User: The target is p-cumate dioxygenase from an Alphaproteobacteria bacterium.

Target sequence: MSGPASAANGITTAELETFLYDEADLLDSWRLEEWVELFLPDGTYEVPTTDAPEGSPSTALHFVAESMTVLRGRVSRLMSADGYAESPHARTRRLVSNVRLLEVDGDSVRLAANFIIARMKNGAQDLFIGHYDHLLKIMDGEFRFQRRRSILDLEALRPQRSVSIII

Starting binder: QLIDFDDEEDQKKLKKVVKQLRKKFSRIFSFLFDIDDDDEDGEDYEFMMEQLYENTKRFMENNKMTLEELKKLVLR

Predicted starting complex, target first:
């Protein structure tokens, strides 16, 4: 799992875990202005649909595919006094686990991780399950997002198999 | 038949499919944009719909996809 002398010579899973846990804490605490600084200026925030979870925003349909200009604008709107006062932020709890180092190429690091996110707002509770496929860059000993990619585990609607058995 | 993204009737047809995509995945969009499911008049909703439209348009253009192919992908 971890490389030899990882603090000096390589990337460990523990380092990736710390980064992801710190990120989750920022998001769950709604510290979005700090969270957005985890991205490189040319970074992207991506949430593909389930049809092509490995596809890029140019080749696959995405729920969200934002440059930093767009993402920073969204953060500013979410943090505005008018938005907050009219619709209090959802409460969230992110559980991040099963962190794996997928690839290292120079200062680029690719990781996978699983997530489960509970969201509570206006009396509704939702559970979002999926995995991350992030590309990070190492800058001055710190990780930054080049691509933050969340892939949701969306099940097909009704399983056809239960209905077709009625024969 | 590829749609003409500069044609008003084709834009309306695409906007309808994009609205269906948003409604099919309403809980996901509610989470991603932190908006209520029934808040279709807010500035945040309009921003979300604009971004989704542009994402969908880019996807269709890059894949030379017809509206019917998009409907099958989105609404199955």
């Amino acid at each position: 799992m971890s490389g030899p002398a990882s603090a000096a010579n390589g990337i460990t899973t523990a380092e990736l875990e710390t980064f992801l846990y710190d990120e989750a804490d920022l998001l769950d605490s709604w510290r979005l202005e700090e969270w957005v600084e985890l991205f490189l200026p040319d970074g992207t925030y991506e949430v593909p649909t389930t049809d092509a979870p490995e596809g890029s925003p140019s080749t696959a349909l995405h729920f969200v595919a934002e440059s930093m200009t767009v993402l920073r604008g969204r953060v500013s709107r979410l943090m505005s006094a008018d938005g907050y006062a009219e619709s209090p932020h959802a409460r969230t709890r992110r559980l991040v686990s099963n962190v794996r180092l997928l690839e290292v190429d120079g200062d680029s690091v690719r990781l996978a991780a699983n997530f489960i996110i509970a969201r509570m707002k206006n009396g509704a509770q939702d559970l979002f399950i999926g995995h991350y496929d992030h590309l990070l860059k190492i800058m001055d000993g710190e990780f930054r997002f080049q691509r933050r990619r969340s892939i949701l585990d969306l099940e097909a609607l009704r399983p056809q198999r239960s209905v077709s058995i009625i024969i | 038949q590829l749609i003409d993204f500069d044609d008003e009737e084709d834009q309306k047809k695409l906007k309808k499919v994009v609205k269906q995509l948003r409604k099919k995945f309403s809980r996901i969009f509610s989470f991603l944009f932190d908006i209520d499911d029934d808040d279709e008049d807010g500035e945040d909703y309009e921003f979300m719909m604009e971004q989704l439209y542009e994402n969908t348009k880019r996807f269709m253009e890059n894949n030379k996809m017809t509206l019917e192919e998009l409907k099958k992908l989105v609404l199955r």

All structures and binding effects here are computed predictions, not experimental findings.

The first variant changes the binder's L to F at position 21 and F to L at position 59. L21 grazes target L61, while F59 rests on target T59, A60 and L61. How does it compare with the starting reference?

Advisor: It probably outperforms it, and becomes the reference. The binder shifts: F21 meets target T49, L61 and F63, L59 keeps the old contacts, and K24 gains a salt bridge to target D51. The ring at 21 may fill space better, though neither mutation is isolated.

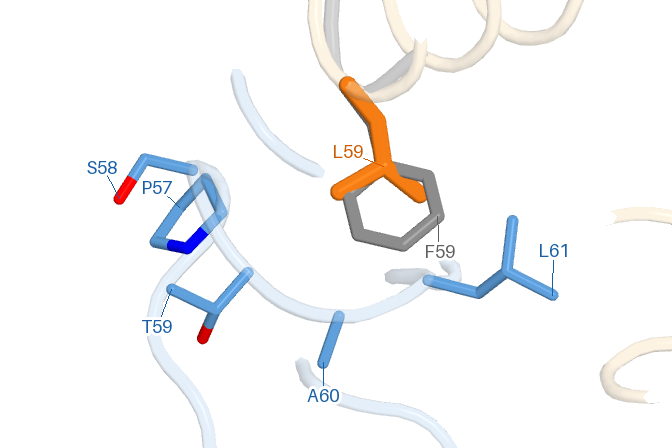
F to L at position 59 by target T59, A60 and L61, with the old side chain gray, the new orange and target residues blue. Only one of the repeated predictions is pictured each time, with dashes for its possible hydrogen bonds; the text counts only contacts that most of the models share.

User: Binder L32 contacts target F63 and V64, and its backbone hydrogen-bonds to target R74. True or false: L to V at position 32 would outperform the reference.

Advisor: False, it is predicted to underperform badly. Valine keeps only target V64, probably being too short to span this hydrophobic patch.

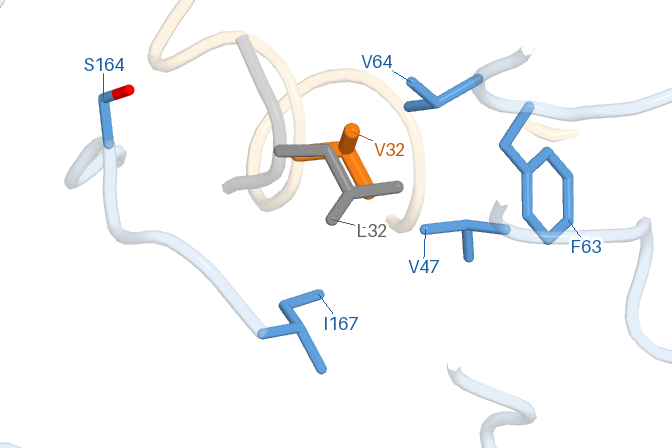
L to V at position 32, by target F63 and V64.

User: Binder D34 has no stable contact, and R76 pairs with target D51. Would D to E at position 34 with R to L at position 76 be a gain or a loss?

Advisor: A large predicted loss. E34 reaches target L78, but L76 cannot form the salt bridge, which may be the greater cost.

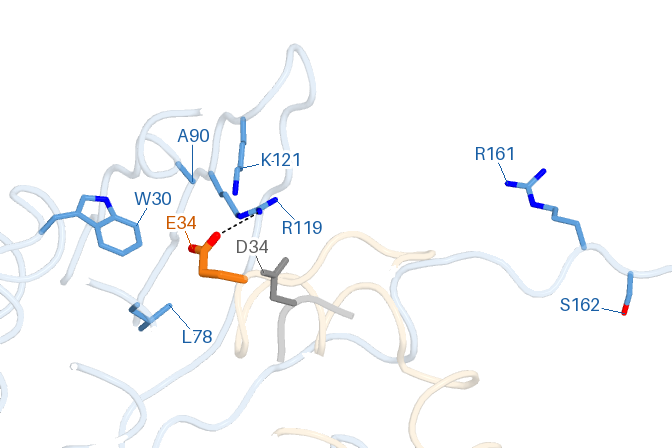
D to E at position 34, near target L78, R119 and K121.

User: Evaluate L to Q at position 73, where leucine only brushes target L61.

Advisor: It probably matches the reference, which stays. Glutamine hydrogen-bonds to the backbone of target T59 and L61, perhaps merely replacing bonds to water.

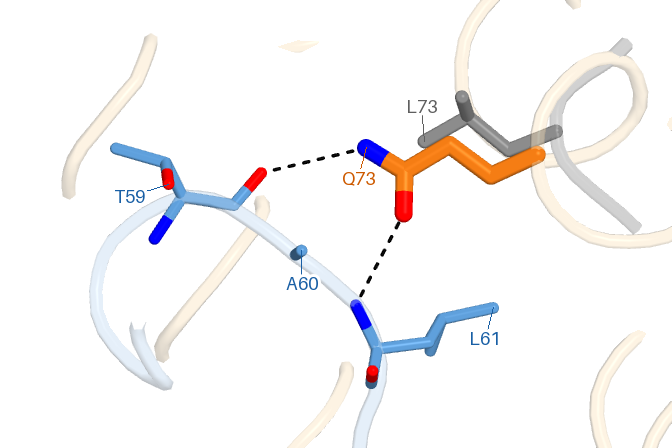
L to Q at position 73, beside target T59, A60 and L61.

User: Binder R27 skims target A156, and L32 sits against target F63 and V64. True or false: R to E at position 27 with L to R at position 32 would outperform the reference.

Advisor: False, it is expected to do far worse. No reliable binding arrangement emerges. Putting a charge on a hydrophobic patch is a plausible cause, though E27 may contribute.

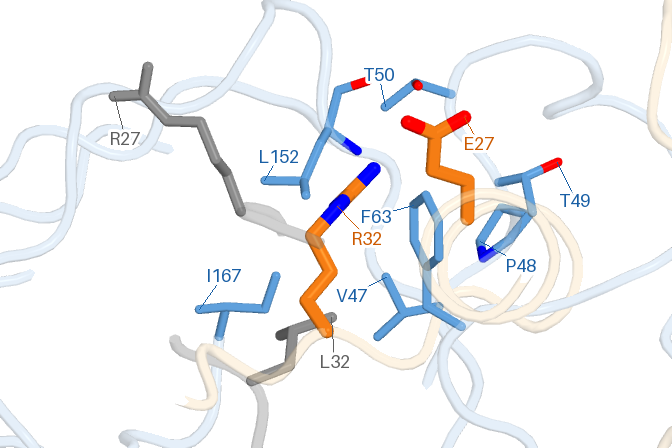
R to E at position 27 and L to R at position 32, overlaid near target V47 and F63.

User: Binder F25 leans on target F63. Would F to N at position 25 be a gain or a loss?

Advisor: A predicted loss. Asparagine still meets target F63, but binder K24 loses its salt bridge. A small polar group probably replaces the ring poorly.

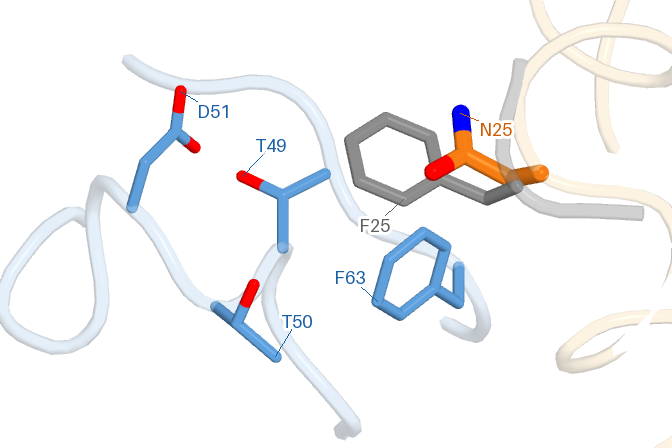
F to N at position 25, near target D51 and F63.

User: How does F to G at position 25, replacing that same ring against target F63, compare?

Advisor: It probably underperforms the reference by far, and cannot be placed reliably. Glycine removes the side chain and may loosen the loop.

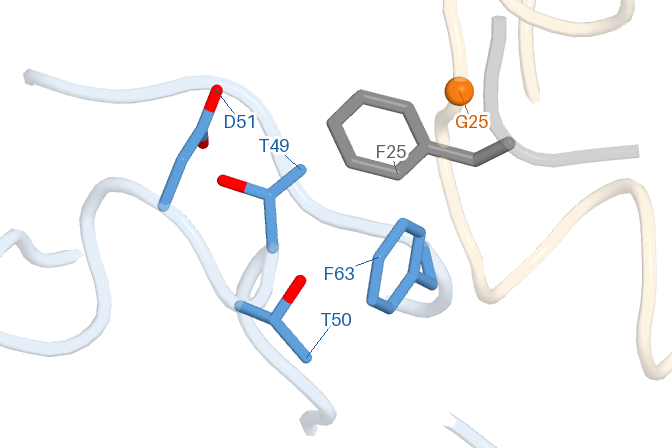
F to G at position 25, overlaid near target D51 and F63.

User: Binder T56 grazes target L61, and L59 lies along target T59 to L61. True or false: T to S at position 56 with L to F at position 59 would outperform the reference.

Advisor: False, it is predicted to underperform. Both positions keep their contacts, but the binder shifts, losing links to target T49, D51 and A65. This partly undoes the first variant's changes, suggesting that leucine at 59 seats the binder better, though S56 could also matter.

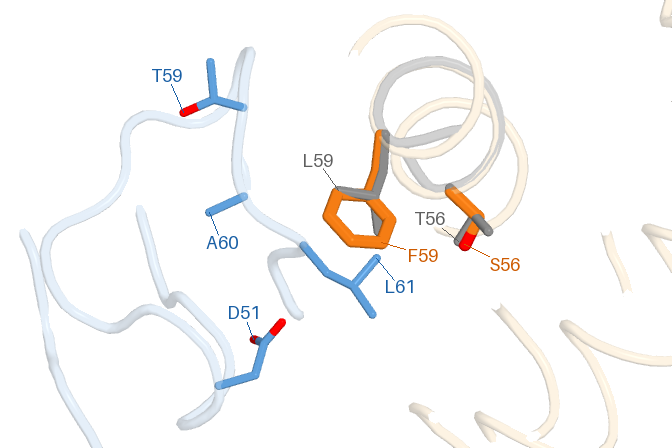
T to S at position 56 and L to F at position 59, by target T59, A60 and L61.

User: Binder N62 and L73 lightly touch target S58 and L61, respectively. Would N to L at position 62 with L to E at position 73 be a gain or a loss?

Advisor: A modelled loss. L62 settles on target S58, while E73 stays marginal. The binder moves, and its new contacts may not repay the loss of K24's salt bridge.

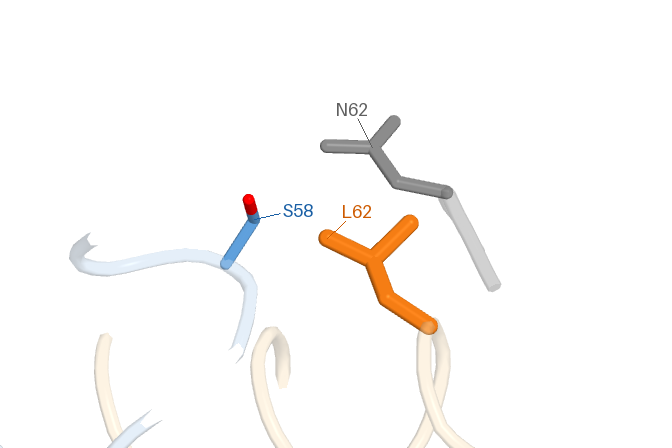
N to L at position 62, beside target S58.

User: Evaluate F to H at position 31, whose ring contacts target F128 and A156.

Advisor: It probably underperforms the reference. Histidine touches target F128 and P159 and hydrogen-bonds to target R119 and the R158 backbone. The added bonds may not offset burying a more polar ring.

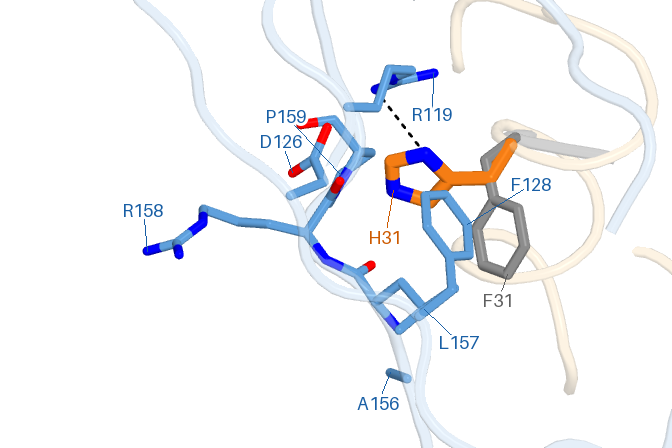
F to H at position 31, among target R119, F128, R158 and P159.

User: Binder K24 pairs with target D51, and R27 skims target A156. True or false: K to H at position 24 with R to M at position 27 would outperform the reference.

Advisor: False, it is predicted to fall far behind. Neither new residue holds a contact. Histidine, shorter and mostly neutral, probably cannot replace lysine's salt bridge, though the mutations are not separated.

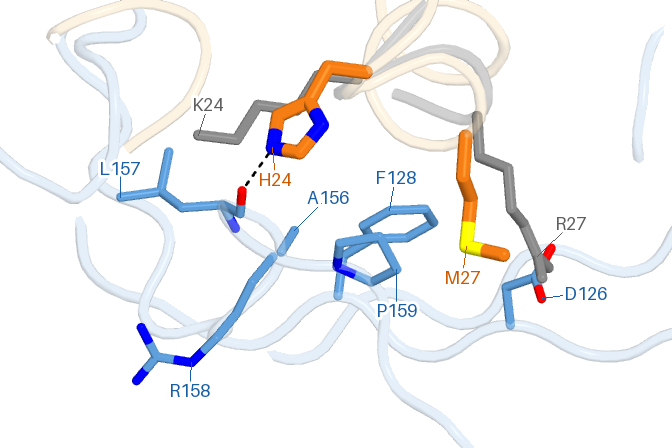
K to H at position 24 and R to M at position 27, with target D126, A156 and R158.

User: Binder F25 contacts target F63, and N55 hydrogen-bonds to the target's A65 backbone. Would F to R at position 25 with N to I at position 55 be a gain or a loss?

Advisor: A large predicted loss. The binder shifts, R25 only brushes target T49 and L154, and I55 meets target V64. Losing the ring contact, the hydrogen bond and K24's salt bridge probably adds up.

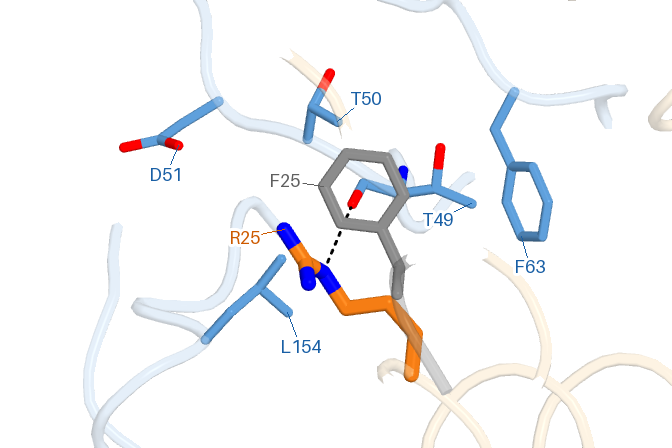
F to R at position 25, near target T49, F63 and L154.

User: Evaluate E to Y at position 43, where glutamate hardly reaches target R77.

Advisor: It probably matches the reference and is not kept. Tyrosine lies against target R77, a contact perhaps too peripheral to matter.

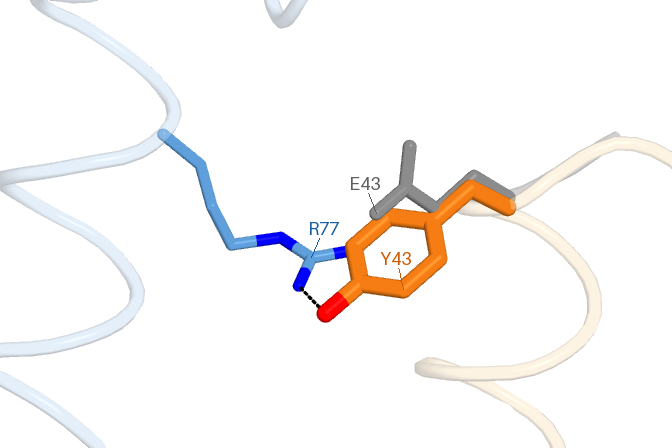
E to Y at position 43, beside target R77.

User: Binder I28 touches target F63, and F33 touches target V64 and R74. True or false: I to P at position 28 with F to M at position 33 would outperform the reference.

Advisor: False, it is expected to do much worse, with no dependable placement. Proline may disrupt the binder's second helix, although losing the ring at 33 could also hurt.

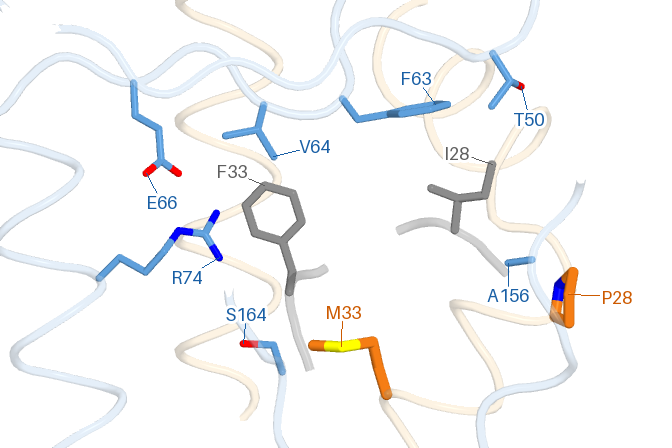
I to P at position 28 and F to M at position 33, overlaid near target F63, V64 and R74.

User: Would F to Y at position 33, changing that ring against target V64 and R74, be a gain or a loss?

Advisor: A predicted gain, and this becomes the reference. Tyrosine keeps target V64 and hydrogen-bonds to the target's F63 backbone, while binder F31 gains target P159 and S164. The hydroxyl probably anchors the ring while preserving hydrophobic contact.

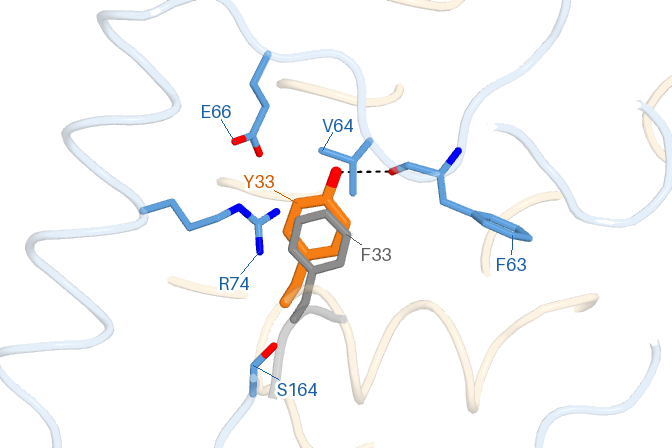
F to Y at position 33, by target F63, V64 and S164.

User: Evaluate Q to R at position 51, where glutamine rests on target V70.

Advisor: It probably underperforms the new reference. Arginine keeps that contact, but binder F31 loses target S164. The local contacts do not explain why.

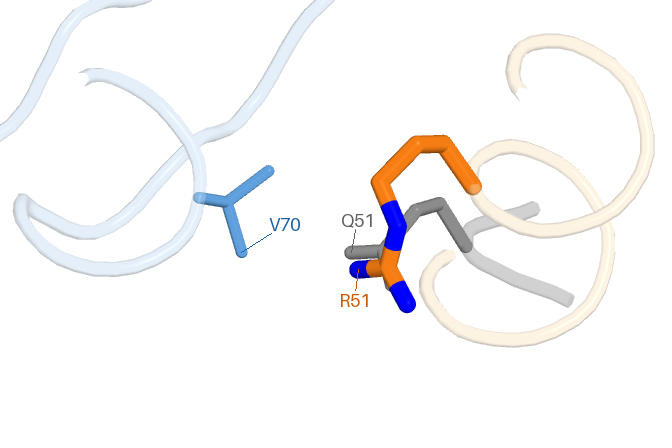
Q to R at position 51, beside target V70.

User: Binder F25 meets target F63, and F47 meets target V70 and R77. True or false: F to N at position 25 with F to Y at position 47 would outperform the reference.

Advisor: False, it is predicted to underperform. N25 keeps its contact, Y47 loosens, and binder K24's salt bridge disappears. N25 alone is unfavorable in the earlier reference, so Y47 need not be the cause.

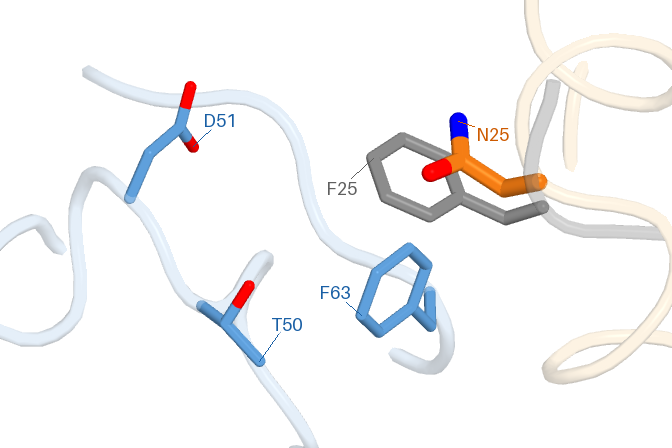
F to N at position 25, by target T50, D51 and F63.

User: Binder R27 now lies against the like-charged target R158, and F29 against target F63. Would R to Y at position 27 with F to L at position 29 be a gain or a loss?

Advisor: A computed loss. Y27 contacts target L157 to P159, and L29 keeps target F63. However, binder F31 and Q51 lose packing, which may outweigh any relief of charge repulsion.

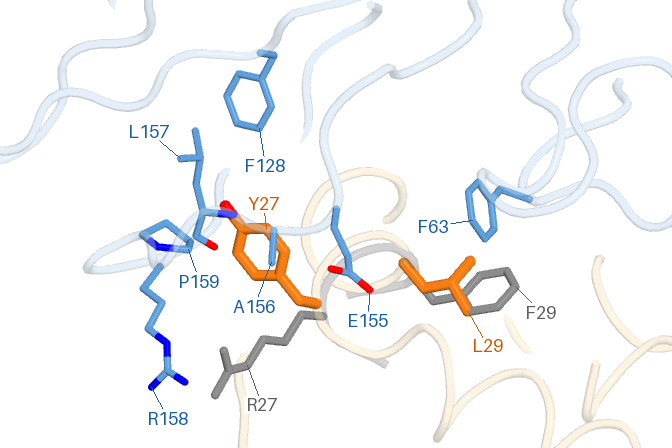
R to Y at position 27 and F to L at position 29, near target F63 and R158.

User: Which design is best overall?

Advisor: The one carrying F21, L59 and Y33, predicted to bind far better than the start: QLIDFDDEEDQKKLKKVVKQFRKKFSRIFSFLYDIDDDDEDGEDYEFMMEQLYENTKRLMENNKMTLEELKKLVLR

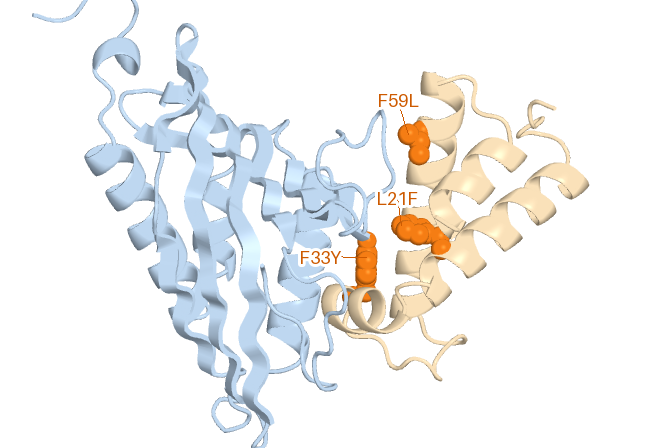
The final complex, with the target pale blue, the binder pale orange and side chains that differ from the start as orange spheres.

User: What does this target want from a binder?

Advisor: The predictions favor a hydrophobic center: binder F25, I28, F29 and L32 around target F63, F31 on target F128, and F21 with L59 by target L61. At position 33 they prefer tyrosine, which both packs and hydrogen-bonds. Polar contacts appear to support this center, with positive K24 and R76 facing target D51 and N55 bonding to the target's A65 backbone, though none is tested alone.

They disfavor small or polar residues at 25, histidine at 31, a shorter side chain at 32 and arginine at 51. Paired mutations also argue against proline at 28, charge at 32 and removing the salt bridges to target D51.